Designing a nanobody against a stress responsive alpha-beta barrel protein

The target is a stress responsive alpha-beta barrel domain-containing protein from Sphingomonadaceae.

Target sequence: MTTTPLQAAHTAVACWKLNEDNTEAHAAELSGAIEAQIDIPGVVAVEHGPRIAAVDWEGPDKDFDYAMIVRFADLQSVRAYPSHPLHQQLIGTIFYVGDGEVRWYWLDC

Starting nanobody, numbered sequentially: QVQLQESGGGLVQPGGSLRLSCAASGSDFSRLIYGWYRQDPGKGRELVALIIPDGTTYYAGSVKGRFTISRDNAKNTVYLEMSSLKPEDTAVYYCNALDFWIPTRFPQFWGQGTQVTVSS

Predicted complex (target, then binder):
């Protein structure tokens, strides 16, 4: 007996730290750059937000300040993502408002 | 492997101008993000300016309107045009390249630094 596989989707999760000089304008610029990812062909969902400070018990990783989740329709869209200008502008913005390190996780879901 | 070499630093009086250059080799120059950072002794590096492949630029608030980052893809060179220099701009300036095409981590490459001193 075989189960029908779920249709594969692809998801990127990225986490980074914010620098100490964040301003209201920097936060708005970051939110705008992240939300603009929905306009890239093949991006079907975008979520983002700060780390929950109330998650303060031992175990959870607390070595990040902000994260985003980007969902893609297919693998072709994933492969095209690095070359899109809106993605490149997001990377520039993350390094402008952050401490210069981003961790990426790519998932078949 | 990206190698970066800065030049153009020096001693200048307040209000003066300098142009820093960063010659890049060892990669596809036009596809990377480039930046200038600066550092006083005993402190961390501070972002000064970034330029991404489509030409979009970002500036630290302390230099906006006075400094301009640019790139010349034909010469594989990044520039920082500095004007209206102030004593607080005194620092070692480092060129940086960011390779965002590596999907799990974004490697960074640094030059050796060039000293800019603004003093009468």
């Amino acid at each position: 007996m075989t189960t029908t596989p779920l249709q594969a989707a692809h998801t990127a999760v990225a986490c980074w730290k914010l620098n100490e000089d964040n301003t209201e304008a920097h936060a708005a610029e970051l939110s705008g750059a992240i939300e603009a990812q929905i306009d890239i062909p093949g991006v079907v969902a975008v979520e983002h937000g700060p780390r929950i400070a109330a998650v303060d018990w031992e175990g959870p990783d607390k070595d990040f300040d902000y994260a985003m989740i980007v969902r893609f329709a297919d693998l072709q869209s994933v492969r095209a993502y690095p070359s899109h200008p809106l993605h490149q502008q997001l990377i520039g913005t993350i390094f402008y408002v952050g401490d210069g390190e981003v961790r990426w996780y790519w998932l078949d879901c | 492997q990206v190698q970066l070499q800065e030049s153009g630093g020096g001693l200048v009086q307040p209000g003066g101008s300098l142009r820093l250059s960063c010659a890049a080799s060892g990669s596809d120059f036009s596809r990377l993000i480039y930046g200038w950072y600066r550092q006083d002794p005993g402190k961390g590096r501070e972002l000064v300016a970034l330029i991404i492949p489509d030409g979009t630029t970002y500036y630290a608030g302390s230099v906006k309107g006075r400094f301009t980052i640019s790139r010349d893809n034909a010469k594989n060179t990044v520039y920082l045009e500095m004007s209206s220099l102030k004593p607080e701009d005194t620092a070692v300036y480092y060129c940086n390249a960011l390779d965002f095409w590596i999907p799990t981590r974004f490697p960074q490459f640094w030059g050796q630094g060039t000293q800019v001193t603004v003093s009468s």

Every structure and effect on binding described here comes from computation, not experiment.

1. Are I to F at position 33, Y to W at position 58 and F to Y at position 100 expected to increase the binder's affinity? Yes, an increase is expected, and this becomes the best design so far. In CDR2, W58 trades the tyrosine's hydrogen bonds to target Q89 and T93 for one to E29, while covering Q89, G92, T93 and Y96. In CDR1, F33 adds target Q88 to its I91 contact. In CDR3, Y100 leaves target Q88 for P82, H87 and I91, hydrogen bonding to H87. Larger aromatics plausibly cover this helical surface better, though the credit is shared.

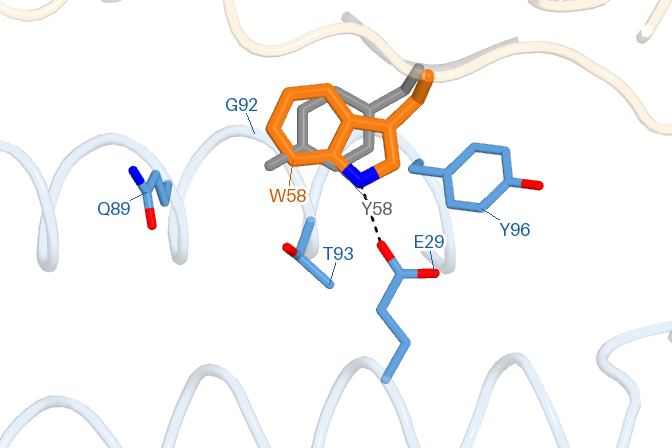
Y to W at position 58, with the old side chain gray, the new one orange, and target E29, Q89, G92, T93 and Y96 blue. The close-ups each come from a single predicted structure, whose polar contacts are dashed; some don't hold up in repeat predictions, and the text doesn't count them.

2. Would I regret ordering I to L at position 52 with F to Y at position 106? Probably; predicted binding gets much worse, so design 1 stays. L52 keeps target Q89 but exchanges Q88 for G92. F106 only grazed target V102, whereas Y106 hydrogen bonds to H87 and meets I91 and W104. These added contacts leave the loss unexplained.

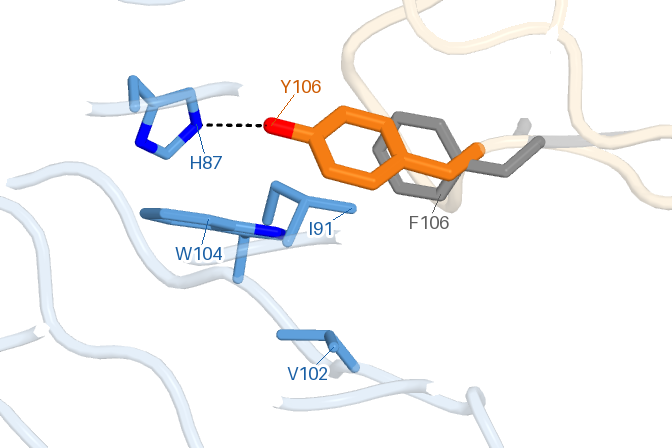
F to Y at position 106, with target H87, I91, V102 and W104.

3. Is the variant with I to V at position 52, D to N at position 54 and W to L at position 58 a stronger binder? No, it is predicted to be far weaker. No reliable binding arrangement emerges. Previously, I52 touched target Q88 and Q89, D54 hydrogen bonded to Q89, and W58 reached E29. Shrinking two of these side chains may remove too much support from CDR2.

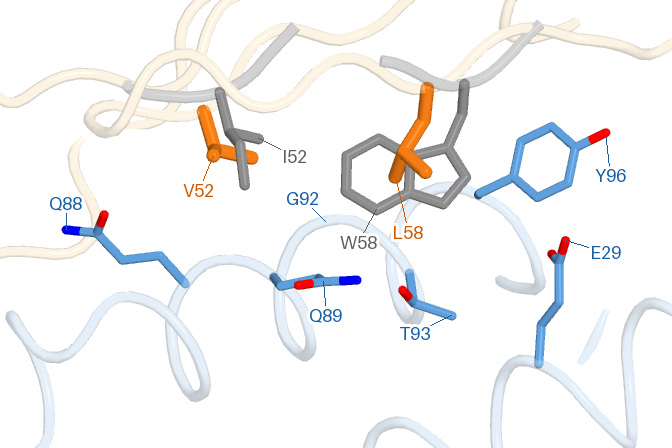
W to L at position 58 and I to V at position 52, with target E29, Q88, Q89 and Y96.

4. Is the effect of F to M at position 33, Y to W at position 100 and F to D at position 106 positive, negative or null? Predicted affinity changes in the positive direction, and all three carry forward. M33 leaves target Q88 and I91 for F95. W100 settles against target Q88 and I91, giving up P82 and H87. D106 makes no lasting contact, but the phenylalanine contributed little here. Flexible methionine and broad tryptophan may divide the hydrophobic surface more comfortably.

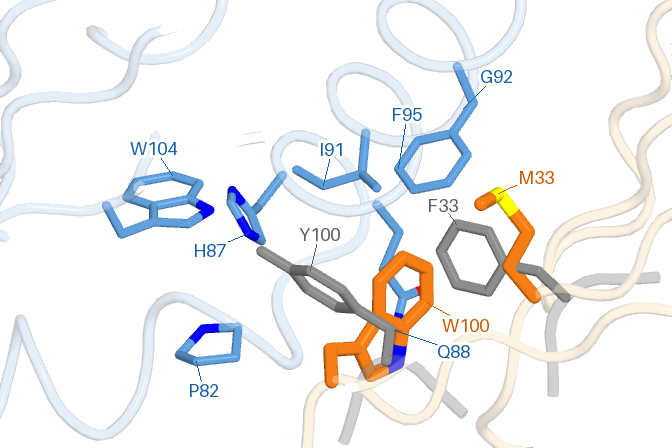
Y to W at position 100 and F to M at position 33, with target P82, H87, Q88, I91 and F95.

5. Good or bad for binding: L to I at position 50, I to V at position 52 and T to I at position 56? Very bad, the prediction says, so design 4 stays. I50 keeps target F95 but loses Y96. V52 leaves target Q89 and only brushes Q88, while I56 lacks the hydroxyl that bonded to Q89. The binder shifts, and its Y59 backbone loses a hydrogen bond to target Y96, suggesting that CDR2 needs a close fit.

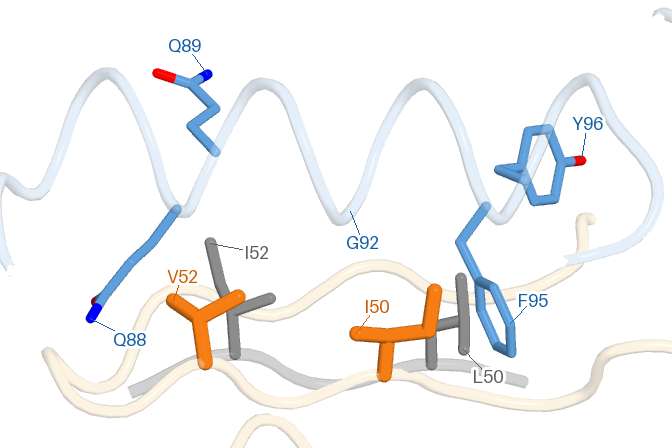
L to I at position 50 and I to V at position 52, with target Q88, Q89, F95 and Y96.

6. Gain, loss or no change from P to G at position 103 and D to F at position 106? A predicted gain, making this the best design so far. Neither old residue held a steady contact. Now the G103 backbone hydrogen bonds to target W106, and the restored F106 nestles against target H87, I91 and W104. Binder I102 also reaches target V78. Glycine's flexibility may help CDR3 settle while phenylalanine fills a largely hydrophobic patch.

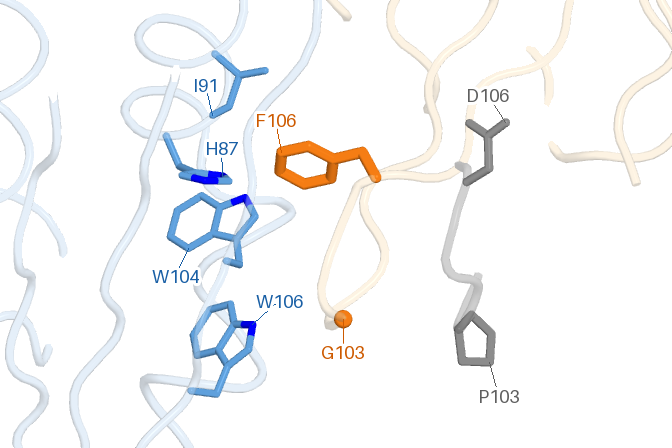
D to F at position 106 and P to G at position 103, with target H87, I91, W104 and W106, and the old binder overlaid on the new pose.

7. Are M to L at position 33 and I to P at position 102 expected to increase affinity? No; a large decrease is expected, and design 6 stays. L33 touches target I91 instead of F95. Of the isoleucine's target partners, V78, P82 and W106, P102 retains only P82. Binder G103 and T104 lose their backbone hydrogen bonds to target W106 and W104, perhaps because proline reshapes the loop.

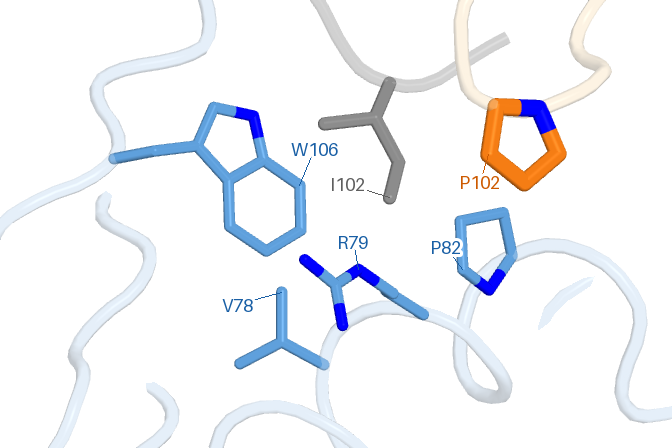
I to P at position 102, with target V78, R79, P82 and W106.

8. Would I regret ordering W to L at position 58, T to D at position 104 and F to K at position 106? Probably; modelled binding gets much worse. The binder cannot be placed with confidence. Two rings that covered the target, around Y96 and I91 respectively, are gone, and the residue that paired with the target W104 backbone is now charged. Any of these could contribute.

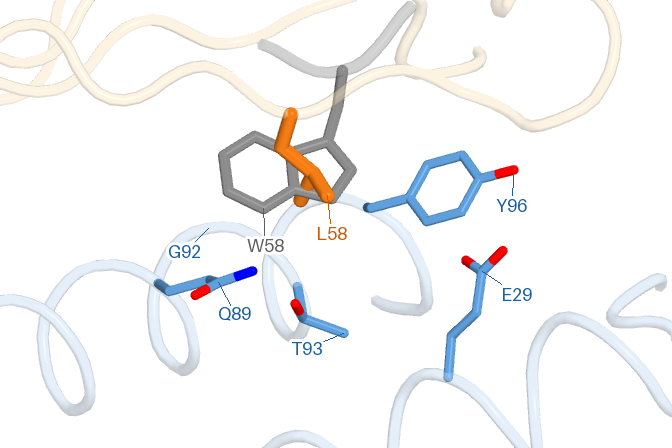
W to L at position 58, with target E29, Q89, G92, T93 and Y96.

9. Is the variant with W to M at position 58 and W to Q at position 100 a stronger binder? No, it is computed to be much weaker. M58 keeps target G92 and T93 but loses Y96 and the E29 hydrogen bond. Q100 keeps target P82 but loses Q88 and I91. Slender side chains seem unable to replace the two broad rings.

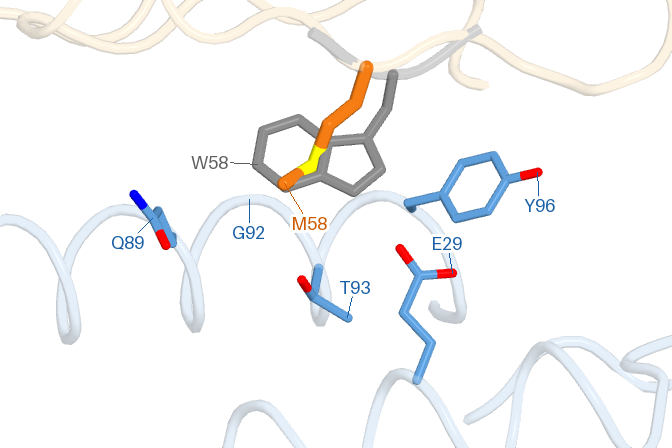
W to M at position 58, with target E29, G92, T93 and Y96.

10. Is the effect of L to F at position 50 and W to M at position 100 positive, negative or null? Strongly negative for predicted affinity. No dependable complex is modelled. L50 lay against target G92 and F95, where a ring may be too bulky, and methionine offers less surface than W100 did to target P82, Q88 and I91.

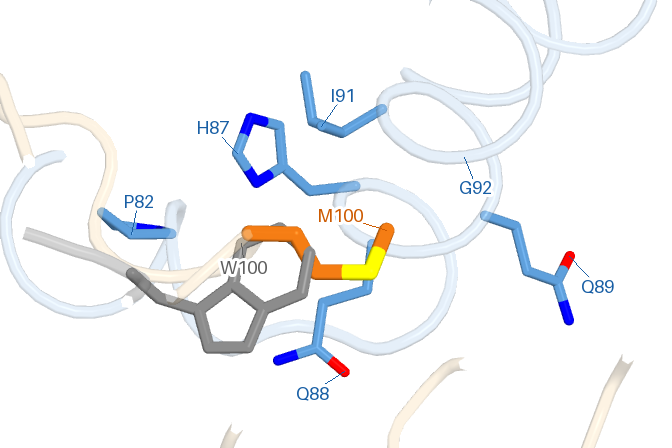
W to M at position 100, with target P82, Q88 and I91, and the variant overlaid on the earlier design's pose.

11. Good or bad for binding: L to F at position 98, I to P at position 102 and G to P at position 103? Very bad, as modelled. F98 adds target I91 to its F95 contact, but binder F106 loses I91. P102 abandons target V78, P82 and W106, and P103 only skims P82 and W104. The backbone bonds to target W104 and W106 disappear, so consecutive prolines may restrict the loop too much.

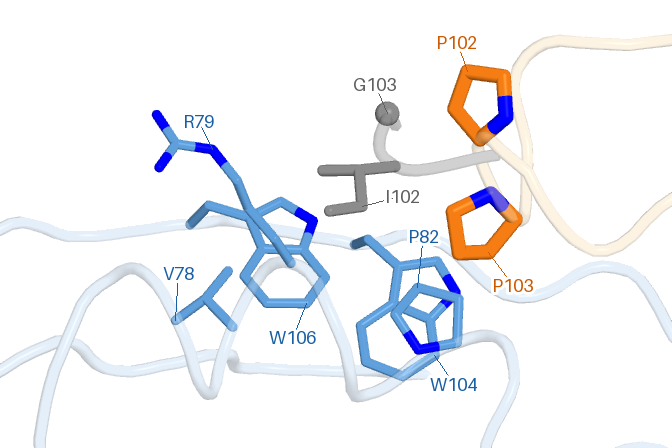
I to P at position 102 and G to P at position 103, with target V78, P82, W104 and W106.

12. Gain, loss or no change from W to F at position 100, G to P at position 103 and R to P at position 105? A predicted loss. F100 keeps target Q88 and I91 but misses P82. P103 drops the bond to target W106, although binder T104 forms one. P105 removes both contact and a possible repulsion with target R103. Binder I102 loses its hydrophobic contacts, which may outweigh that relief.

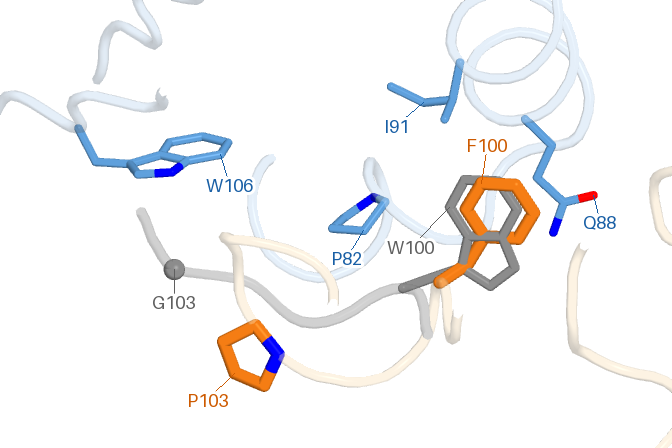
W to F at position 100 and G to P at position 103, with target P82, Q88, I91 and W106.

13. Are I to E at position 102, G to K at position 103 and F to Y at position 106 expected to increase affinity? No; a decrease is expected. Y106 preserves the ring's contacts and adds a hydrogen bond to target H87. However, E102 leaves target V78, P82 and W106, and K103 grazes W106 without the backbone bond. Charged residues probably suit this nonpolar patch poorly.

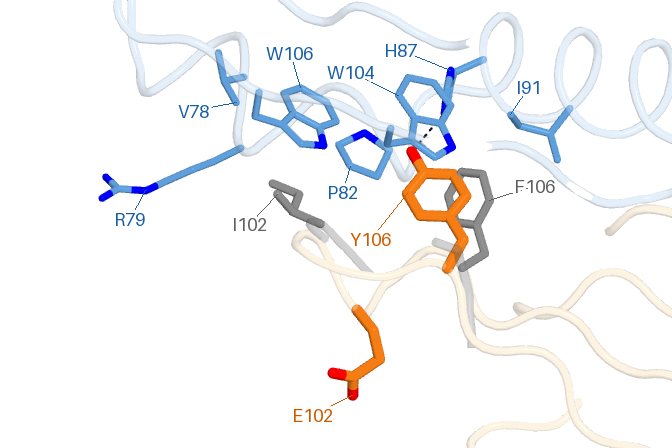
F to Y at position 106 and I to E at position 102, with target V78, P82, H87, I91, W104 and W106.

14. Would I regret ordering W to R at position 58, I to V at position 102 and G to P at position 103? Probably; predicted binding falls sharply. R58 forms a salt bridge with target E29, hydrogen bonds to T93 and keeps Y96, but loses G92. V102 has no steady partner, and both backbone bonds to target W104 and W106 vanish. The salt bridge apparently cannot offset these losses.

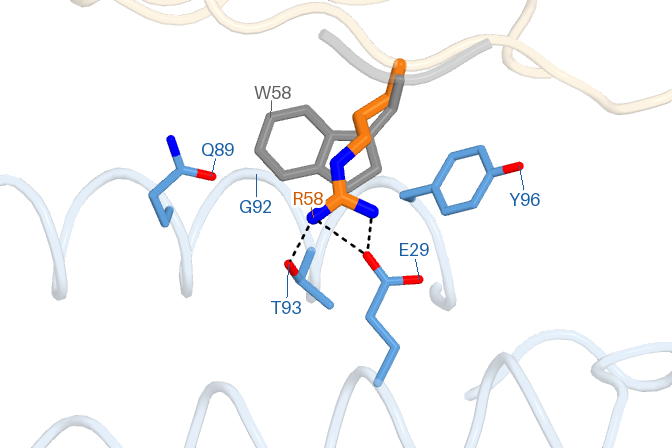
W to R at position 58, with target E29, G92, T93 and Y96.

15. Is the variant with W to Y at position 58, G to D at position 103 and F to D at position 106 a stronger binder? No, it is predicted to be far weaker. The binder shifts, and Y58 meets target G92, F95 and Y96 without the E29 bond. Neither aspartate holds the target. D106 was tolerated in design 4, but here it replaces a well-seated ring, which may cost more.

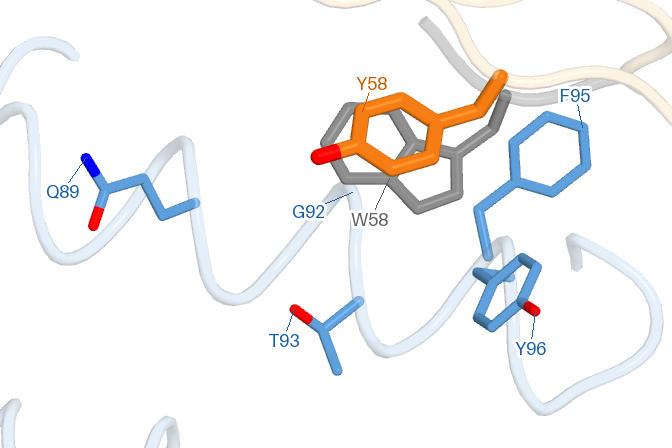
W to Y at position 58, with target G92, T93, F95 and Y96, and the old binder overlaid on the new pose.

16. Is the effect of T to Y at position 56, Y to R at position 59 and R to P at position 105 positive, negative or null? Strongly negative for computed affinity. No trustworthy pose results. T56 and Y59 only brushed target Q89 and Y96, and R105 lay against the like-charged target R103. Those contacts do not explain so large a loss.

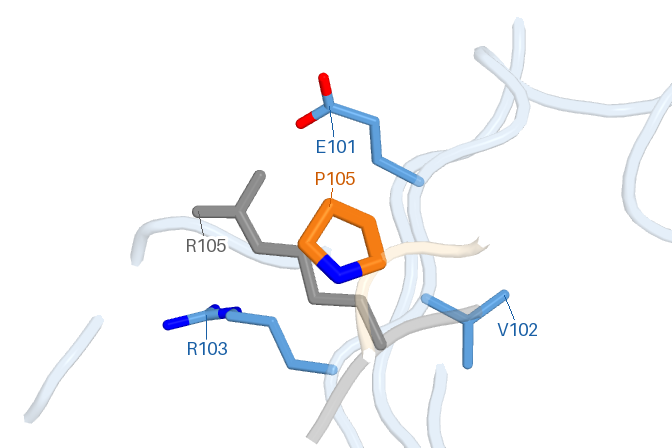
R to P at position 105, with target E101, V102 and R103.

17. Good or bad for binding: M to P at position 33, Y to A at position 59 and I to L at position 102? Very bad, by prediction. P33 leaves target F95 and only grazes Q88, while A59, like the tyrosine, hardly meets Y96. L102 loses the isoleucine's contacts, and the binder shifts, breaking its W58 bond to target E29. Shape may matter as much as hydrophobicity at position 102.

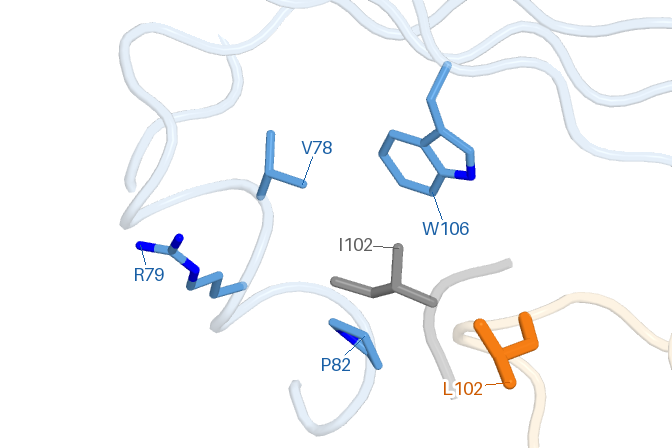
I to L at position 102, with target V78, R79, P82 and W106.

18. Gain, loss or no change from D to N at position 54, G to V at position 103 and R to N at position 105? A predicted loss. N54 still hydrogen bonds to target Q89. V103 keeps the backbone bond to target W106 and adds side-chain contact, while N105 removes the like-charge pairing with target R103. Elsewhere, binder L50, I52 and I102 lose target G92, Q88 and V78, respectively, which may account for the decline.

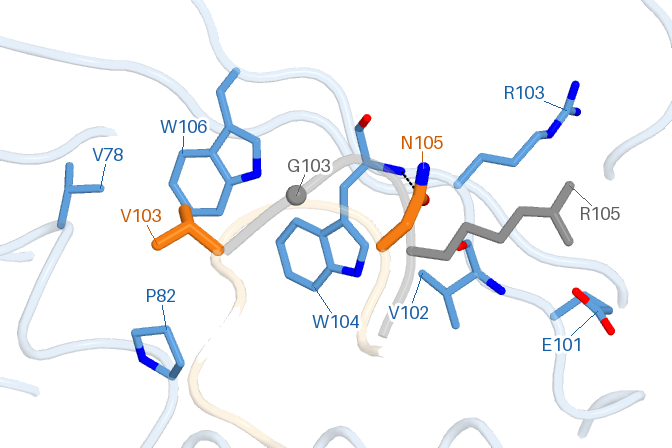
R to N at position 105 and G to V at position 103, with target E101, V102, R103, W104 and W106.

Design 6 is the best overall, with a confidently modelled interface and far better predicted binding than the start. Its new residues are M33, W58, W100 and G103.

Final sequence: QVQLQESGGGLVQPGGSLRLSCAASGSDFSRLMYGWYRQDPGKGRELVALIIPDGTTWYAGSVKGRFTISRDNAKNTVYLEMSSLKPEDTAVYYCNALDWWIGTRFPQFWGQGTQVTVSS

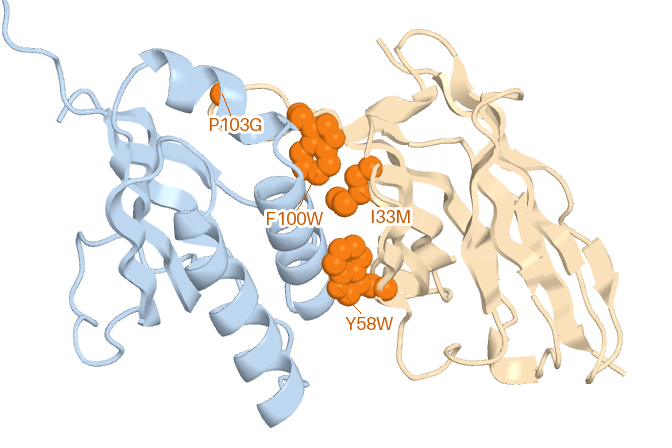
The final complex, with the target pale blue, the binder pale orange and the side chains that differ from the start as orange spheres.

Because replacements always came in groups, individual preferences remain inferences. Along the target's helical surface, the predictions favor broad rings: binder W58 over target G92, T93 and Y96, with a hydrogen bond to E29, and binder W100 over target P82, Q88 and I91. They favor aliphatic binder M33, L50 and L98 around target F95, with binder I52 and D54 packing against and hydrogen bonding to target Q89, respectively.

Toward the target's strands, they favor binder I102 against target V78, P82 and W106, followed by a flexible G103 and by T104, whose backbones bond to target W106 and W104. Binder F106 suits the patch formed by target H87, I91 and W104. The predictions argue against shrinking either tryptophan, reshaping positions 50 and 52, or putting prolines or charges at positions 102 and 103. An added hydrogen bond or salt bridge is not expected to help if it comes with the loss of this packing.